# Design review: a nanobody against an Autolykiviridae acyl-CoA N-acyltransferase

Target, an acyl-CoA N-acyltransferase from Autolykiviridae, or possibly one domain of it: MIGLIPWSDKAEAGLIVSAGADMAIIREQVENGIAQLWQYSADTGGGYIVTRIDQAGSGPELVIVLGEGRGLHDVVPQFIEAAQSLNIKSIRTHVKRQGLIRMYARHGFEVDEYVLRWK

Starting nanobody (VHH): EVQLVESGGGLVQPGGSLRLSCAASGRTDGLLMDGWFRQAPGKGRELVASILGASGSTYYPDSVEGRFTISRDNAKRMVYLQMNSLRAEDTAVYYCAAVLANVELPFKVYWGQGTQVTVSS

Modelled complex:
Amino acid sequence: MIGLIPWSDKAEAGLIVSAGADMAIIREQVENGIAQLWQYSADTGGGYIVTRIDQAGSGPELVIVLGEGRGLHDVVPQFIEAAQSLNIKSIRTHVKRQGLIRMYARHGFEVDEYVLRWK
Amino acid sequence: EVQLVESGGGLVQPGGSLRLSCAASGRTDGLLMDGWFRQAPGKGRELVASILGASGSTYYPDSVEGRFTISRDNAKRMVYLQMNSLRAEDTAVYYCAAVLANVELPFKVYWGQGTQVTVSS
Repeated sequence: MIGLIPWSDKAEAGLIVSAGADMAIIREQVENGIAQLWQYSADTGGGYIVTRIDQAGSGPELVIVLGEGRGLHDVVPQFIEAAQSLNIKSIRTHVKRQGLIRMYARHGFEVDEYVLRWK
Repeated sequence: EVQLVESGGGLVQPGGSLRLSCAASGRTDGLLMDGWFRQAPGKGRELVASILGASGSTYYPDSVEGRFTISRDNAKRMVYLQMNSLRAEDTAVYYCAAVLANVELPFKVYWGQGTQVTVSS
């Protein structure tokens, strides 16, 4: 089960680990309609996903901005199917954790690039 | 639900122009993207223009860049495709599409019925 929901304090709490320092930016994008907030339930639990569509160099791309909660792997196929129905050629996600890289790899995602940051 | 109706197709000479219109009716809450697609005989449907719902950012593939322009009038619930400098290879059925966030599925695409564009001398 997956559903579009408005931003709320509950959803914010459920995304606190994945959003981290970017929380305010992500909230603004959802509230402005640039991004979409989804609540999901799966057999092993539930959580939240934030997505948006970007105009990439090769056309529209679905971005999985964040995903947090149990059973995320059970709902990733629905976003793949949705992208395919849109004739979107690629899905991008930015992940900070090795466990998520392995999870997405099971769905056919491959590492594309690394982010380097000077501080 | 959402219904999309295209208009403005027809027969035109190479180098000519046409403007396609797409009228939307029904509920359009959660609009993510509008697009124009085309399908030539024996080929798959290809994207020729898209415009994002919130930001208004546009995309065009190289084959039409500089010749086609997508625009949207939210008040009239219309999406347009201005096609200039038409070529024989632009001959196709053109479809508008709207992508909406959906309660039960992440996204749902609505298609128009298509309008024929024929470019020939």

The site combined strand residues of the target, including L4, W38, I53 and Q55, with a helical face bearing A82 and L86. The binder's CDR2 lay along target residues I53 to P60, CDR1 reached Q36 and I53, and CDR3 covered W38 and the helix. Numbering is sequential along each chain, without an antibody scheme. All structures and changes in binding came from computation, not experiment.

## 1. L52F+T58D

L52F+T58D scored far below the starting design. Binder L52 had rested against target I53, D54 and Q55, while T58 only grazed Q55. The variant could not be placed reliably. The ring may have been too bulky for the leucine's space, though the added charge could also have contributed.

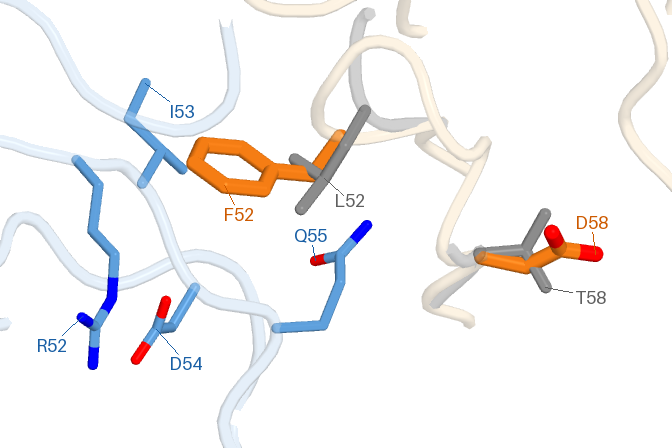
L52F+T58D is overlaid on the earlier pose near target I53, D54 and Q55, with old side chains gray, new ones orange and target residues blue. In every panel, a dashed line is a polar contact in that particular model; some don't hold up in repeat predictions, and the text doesn't count them.

## 2. S50G+Y59W

With S50G+Y59W, predicted binding was much weaker. Binder S50 had hydrogen-bonded to target Q55, and Y59 had lain against the adjoining loop, bonding to the backbone of target S58. No dependable pose emerged. Both hydroxyl groups were gone, which plausibly left that loop without its polar partners.

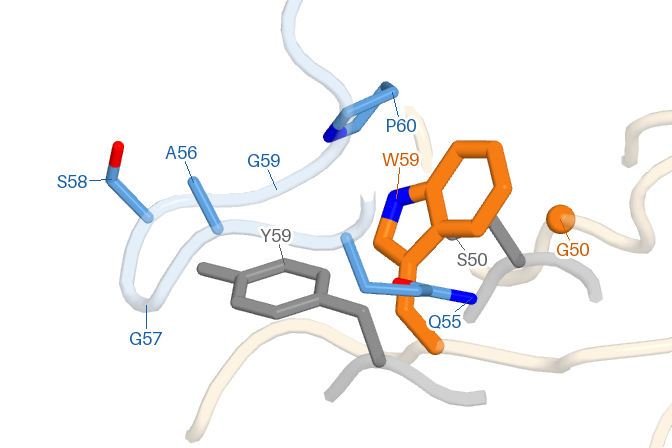
S50G+Y59W is shown beside target residues Q55 to P60.

## 3. Y59F+A101G

Y59F+A101G ranked worse than the starting design. Binder F59 still met target S58 and G59, but lost tyrosine's hydrogen bond and its packing against Q55 and P60. Binder G101 only brushed target L4, where alanine had made firm contact. Either small deletion could have accounted for the decline.

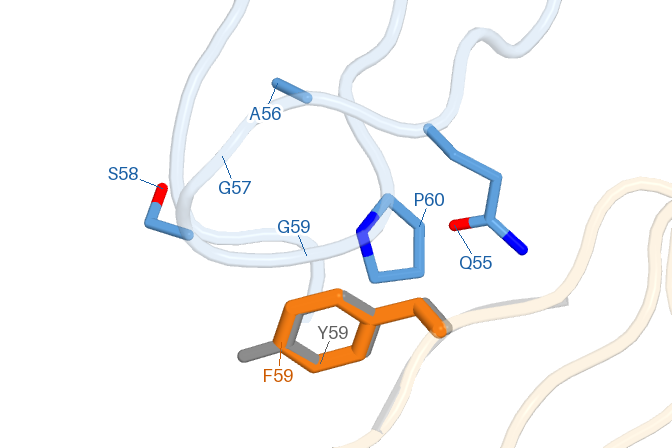
Y59F is shown with target Q55, S58, G59 and P60.

## 4. S57D+V103N

S57D+V103N improved predicted binding and became the working design. Binder D57 retained the backbone hydrogen bond to target Q55. Binder N103 formed a backbone-to-backbone bond with target L4, which valine had hardly reached, while binder P106 lost contact with target Q78. Asparagine may have let CDR3 adopt a shape suited to the target strand, but neither mutation was tested alone.

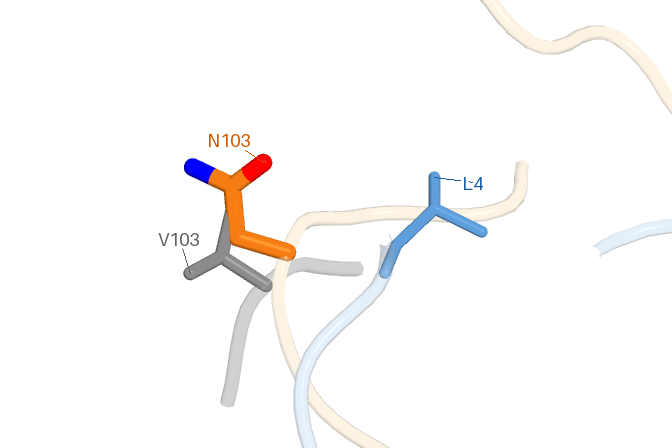
V103N is shown next to target L4.

## 5. L52E+Y59F

The model rated L52E+Y59F far less likely to bind than the working design. Binder L52 had contacted target I53 to Q55, and Y59 had covered Q55, S58 and G59; the variant had no trustworthy placement. Burying a carboxylate beside an isoleucine was probably costly, and the missing hydroxyl may have added to that cost.

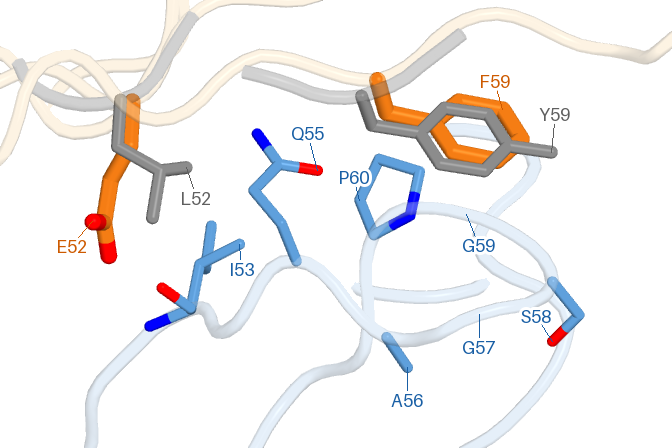
L52E+Y59F is shown near target I53 and Q55 to P60.

## 6. F107D+V109G

F107D+V109G sharply reduced predicted binding. Binder F107 had nestled among target W38, L62, A82 and L86, with binder V109 also against L86. The model found no convincing complex, probably because a charge now faced a hydrophobic patch and glycine offered no side chain to cover it.

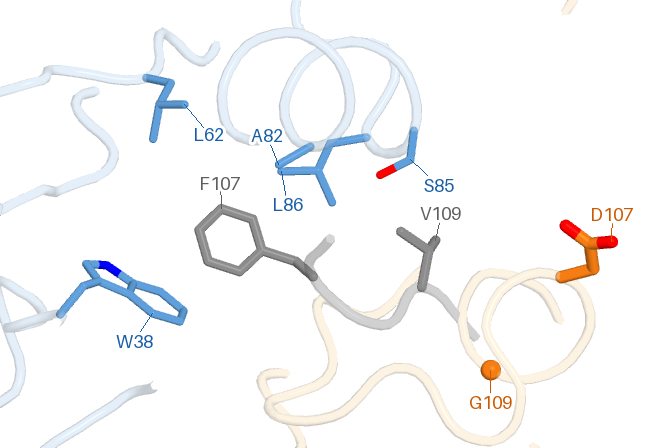
F107D+V109G is overlaid on the earlier pose among target W38, L62, A82 and L86.

## 7. I51Q+T58Y

I51Q+T58Y scored below the working design. Both binder positions made only glancing contact with target Q55, before and after mutation, so the contacts did not explain the result.

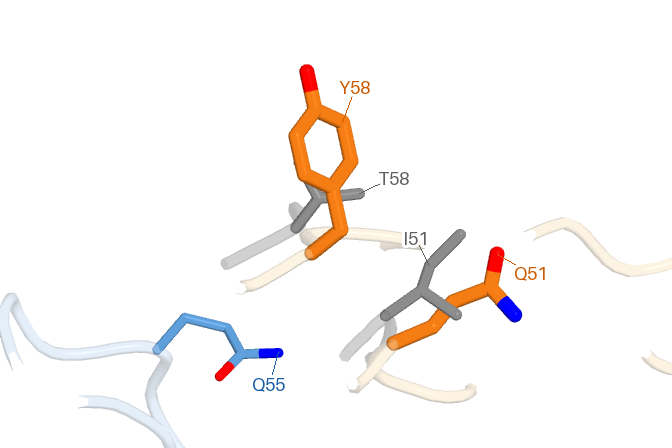
I51Q+T58Y is shown beside target Q55.

## 8. L52Y+Y59W

The L52Y+Y59W variant ranked far worse. Binder L52 and Y59 had both packed against target Q55 and its neighbors, but their replacements could not be positioned with confidence. Enlarging both side chains may have crowded CDR2 away from the strand.

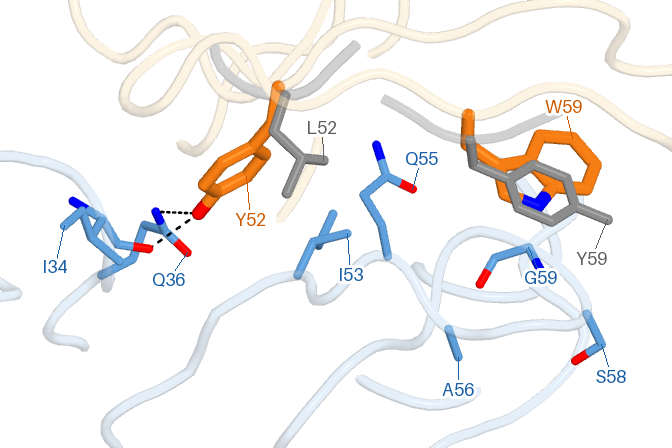
L52Y+Y59W is shown with target I34, Q36, I53, Q55 and S58.

## 9. L52V+Y59Q

Predicted binding was far weaker for L52V+Y59Q. No reliable pose replaced the earlier packing along target I53 to Q55 and S58 to G59. Since smaller side chains had now fared as poorly as larger ones, this surface seemed to need the particular shapes of leucine and tyrosine.

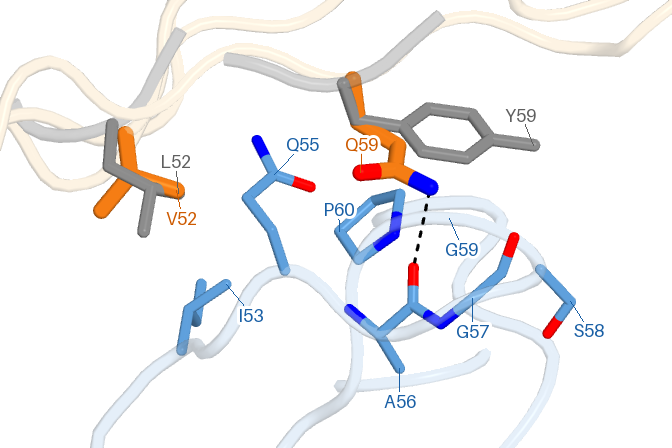
L52V+Y59Q is shown against target I53 and Q55 to P60.

## 10. L32S+S50V

L32S+S50V scored far below the working design. Binder L32 had leaned on target Q36 and I53, and S50 had hydrogen-bonded to target Q55. The variant's placement was uncertain. Each mutation plausibly mismatched its surroundings, with serine removing nonpolar cover and valine removing a polar partner.

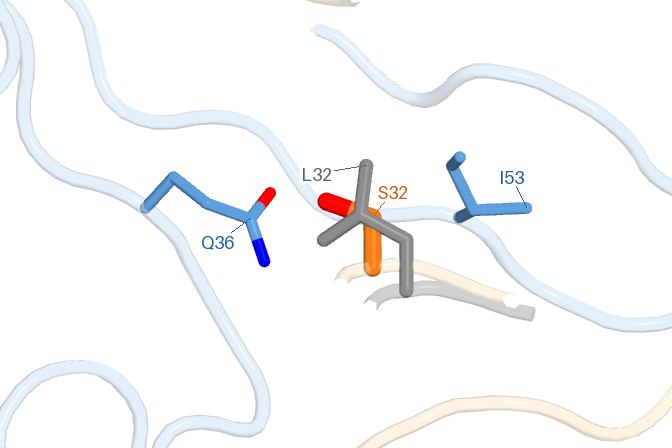
L32S is shown near target Q36 and I53.

## 11. A54L+V109Y

By the model, A54L+V109Y was less likely to bind. Binder position 54 shifted its contacts from target G33 and I34 to N32 and I34, while Y109 met target L86 as valine had. The extra bulk apparently gained little and may have strained the fit.

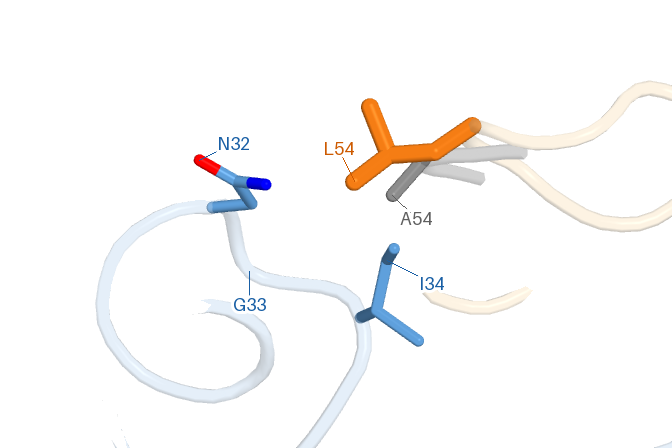
A54L is shown beside target N32, G33 and I34.

## 12. L32V+P106F

L32V+P106F ranked better, and both mutations joined the working design. Binder P106 had packed only against target A82, whereas F106 also reached I2, W38, Q78 and F79. Binder V32 kept target I53 but gave up Q36. Elsewhere, binder F37 gained contact with target N87, and binder A101 with target W38. An aromatic ring filling the space between strands and helix was the likeliest explanation, although its effect was not isolated.

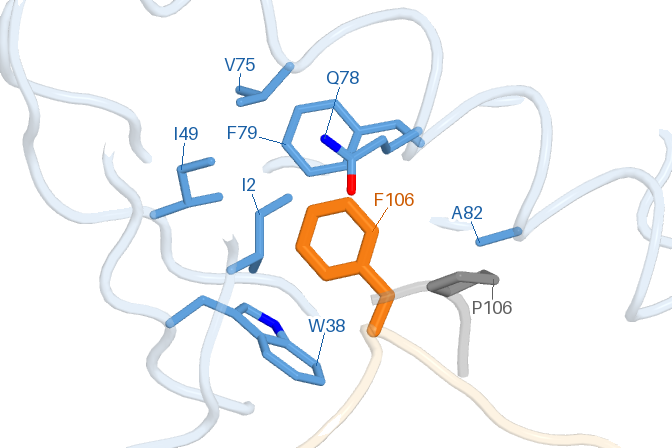
P106F is shown among target I2, W38, Q78, F79 and A82, with the earlier binder overlaid on the variant's pose.

## 13. L52V+V99R

With L52V+V99R, predicted binding was greatly reduced. Binder L52 had contacted target I53 and Q55, and V99 had sat against target L86. No credible pose remained. Valine may have been too short at position 52, and arginine brought a long, charged side chain to a nonpolar contact.

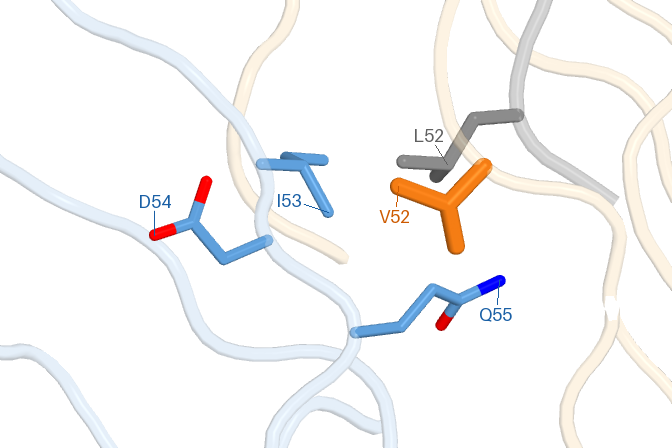
L52V is overlaid on the earlier pose beside target I53, D54 and Q55.

## 14. V99L+E104G

V99L+E104G scored above the working design and was carried forward. Binder L99 kept target L86 and extended to I53. Binder E104 had lacked a stable contact, but G104 and its neighbor L105 both formed backbone-to-backbone hydrogen bonds with target L4. In the framework, R45 gained a backbone hydrogen bond to target N87, and F37 moved from target N87 to L86, which binder F107 no longer contacted. Leucine's reach and glycine's backbone freedom may both have helped.

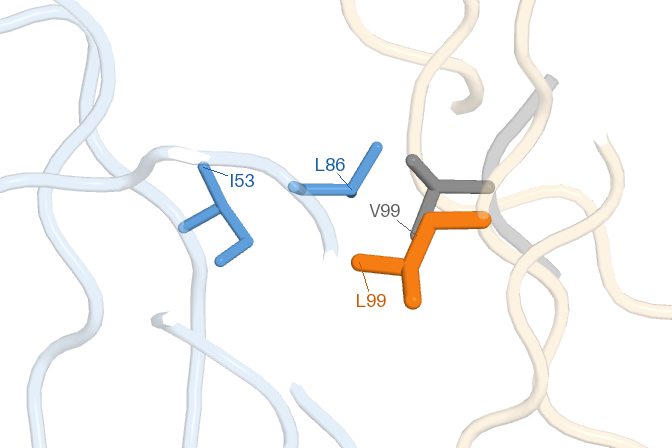
V99L is shown with target I53 and L86.

## 15. V32H+F107Y

V32H+F107Y ranked far worse than the updated working design. Binder V32 had rested on target I53, and F107 among target W38, L62, F79 and A82. The model could not settle on a pose. Both mutations put polar groups into hydrophobic contacts, where they probably lacked hydrogen-bond partners.

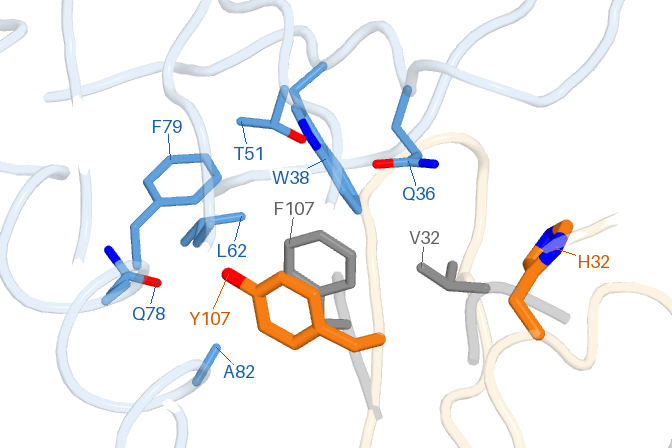
V32H+F107Y is overlaid on the earlier pose near target Q36, W38, L62, F79 and A82.

## 16. N102R+F107H

N102R+F107H gave much weaker predicted binding. Binder H107 only skimmed the pocket around target W38 and L62 that phenylalanine had filled. Binder position 102 stayed peripheral, grazing target W38 instead of L4. The bonds from binder G104 and L105 to target L4 disappeared, as did binder F37's contact with target L86. A smaller, more polar ring may have loosened the whole loop, though arginine could have shared responsibility.

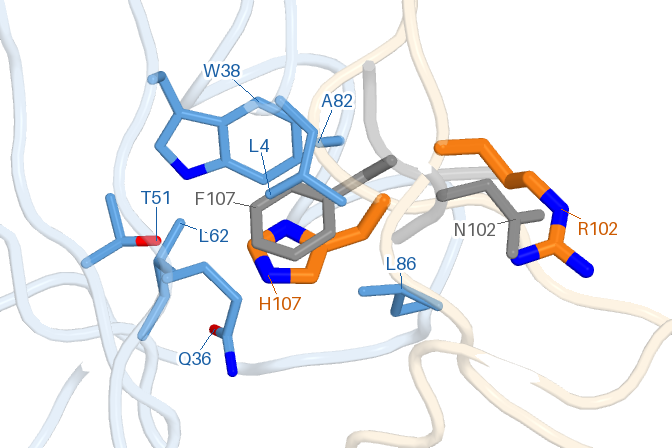
N102R+F107H is shown with target L4, W38, L62, A82 and L86.

## 17. Y59R+G104S

The Y59R+G104S variant scored far below the working design. Binder R59 kept only target Q55, losing the packing along S58 to P60 and the hydrogen bond to S58. Binder positions 104 and 105 both lost their bonds to target L4, and binder A54 lost target G33. Arginine probably fitted the loop less well than a flat ring, and serine may have resisted a backbone shape open to glycine.

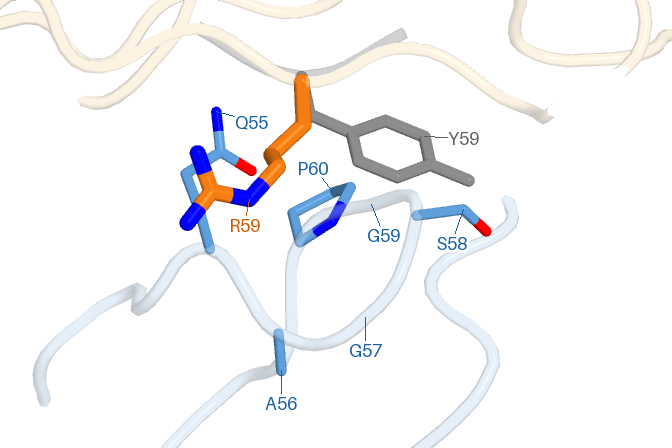
Y59R is shown beside target residues Q55 to P60.

## The final design

The best design carried L32V+S57D+V99L+V103N+E104G+P106F, from variants 4, 12 and 14. It ranked far better than the start, and its interface was predicted with confidence.

Final sequence: EVQLVESGGGLVQPGGSLRLSCAASGRTDGLVMDGWFRQAPGKGRELVASILGASGDTYYPDSVEGRFTISRDNAKRMVYLQMNSLRAEDTAVYYCAALLANNGLFFKVYWGQGTQVTVSS

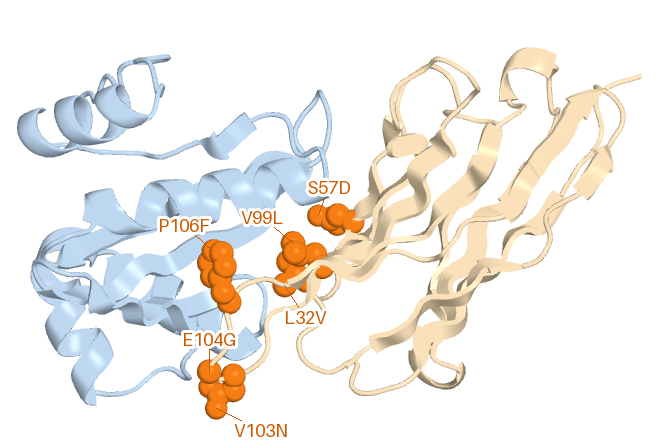
The whole final complex is shown with the target pale blue, the binder pale orange and side chains that differ from the start as orange spheres.

## What this target wants from a binder

The predictions favored hydrophobic CDR3 side chains across the target's strands and helix: phenylalanines at 106 and 107 around target W38, F79 and A82, leucine at 99 bridging target I53 and L86, and valine at 109 against the helix. They also favored backbone pairing with target L4, seen with glycine at binder position 104, alongside A101 and N103.

Along target I53 to P60, the preferred binder had a small hydrogen-bonding serine at 50, leucine at 52, tyrosine at 59 and an aliphatic residue at 32. Binder D57 supplied a backbone hydrogen bond, and a compact A54 met the neighboring loop.

The predictions argued against polar or charged residues at binder positions 32, 99 and 107, and against replacing S50, L52, Y59 or G104. Every variant paired two mutations, so these preferences remain inferences. They were most consistent for binder L52, Y59 and F107, where every replacement tried accompanied weaker predicted binding.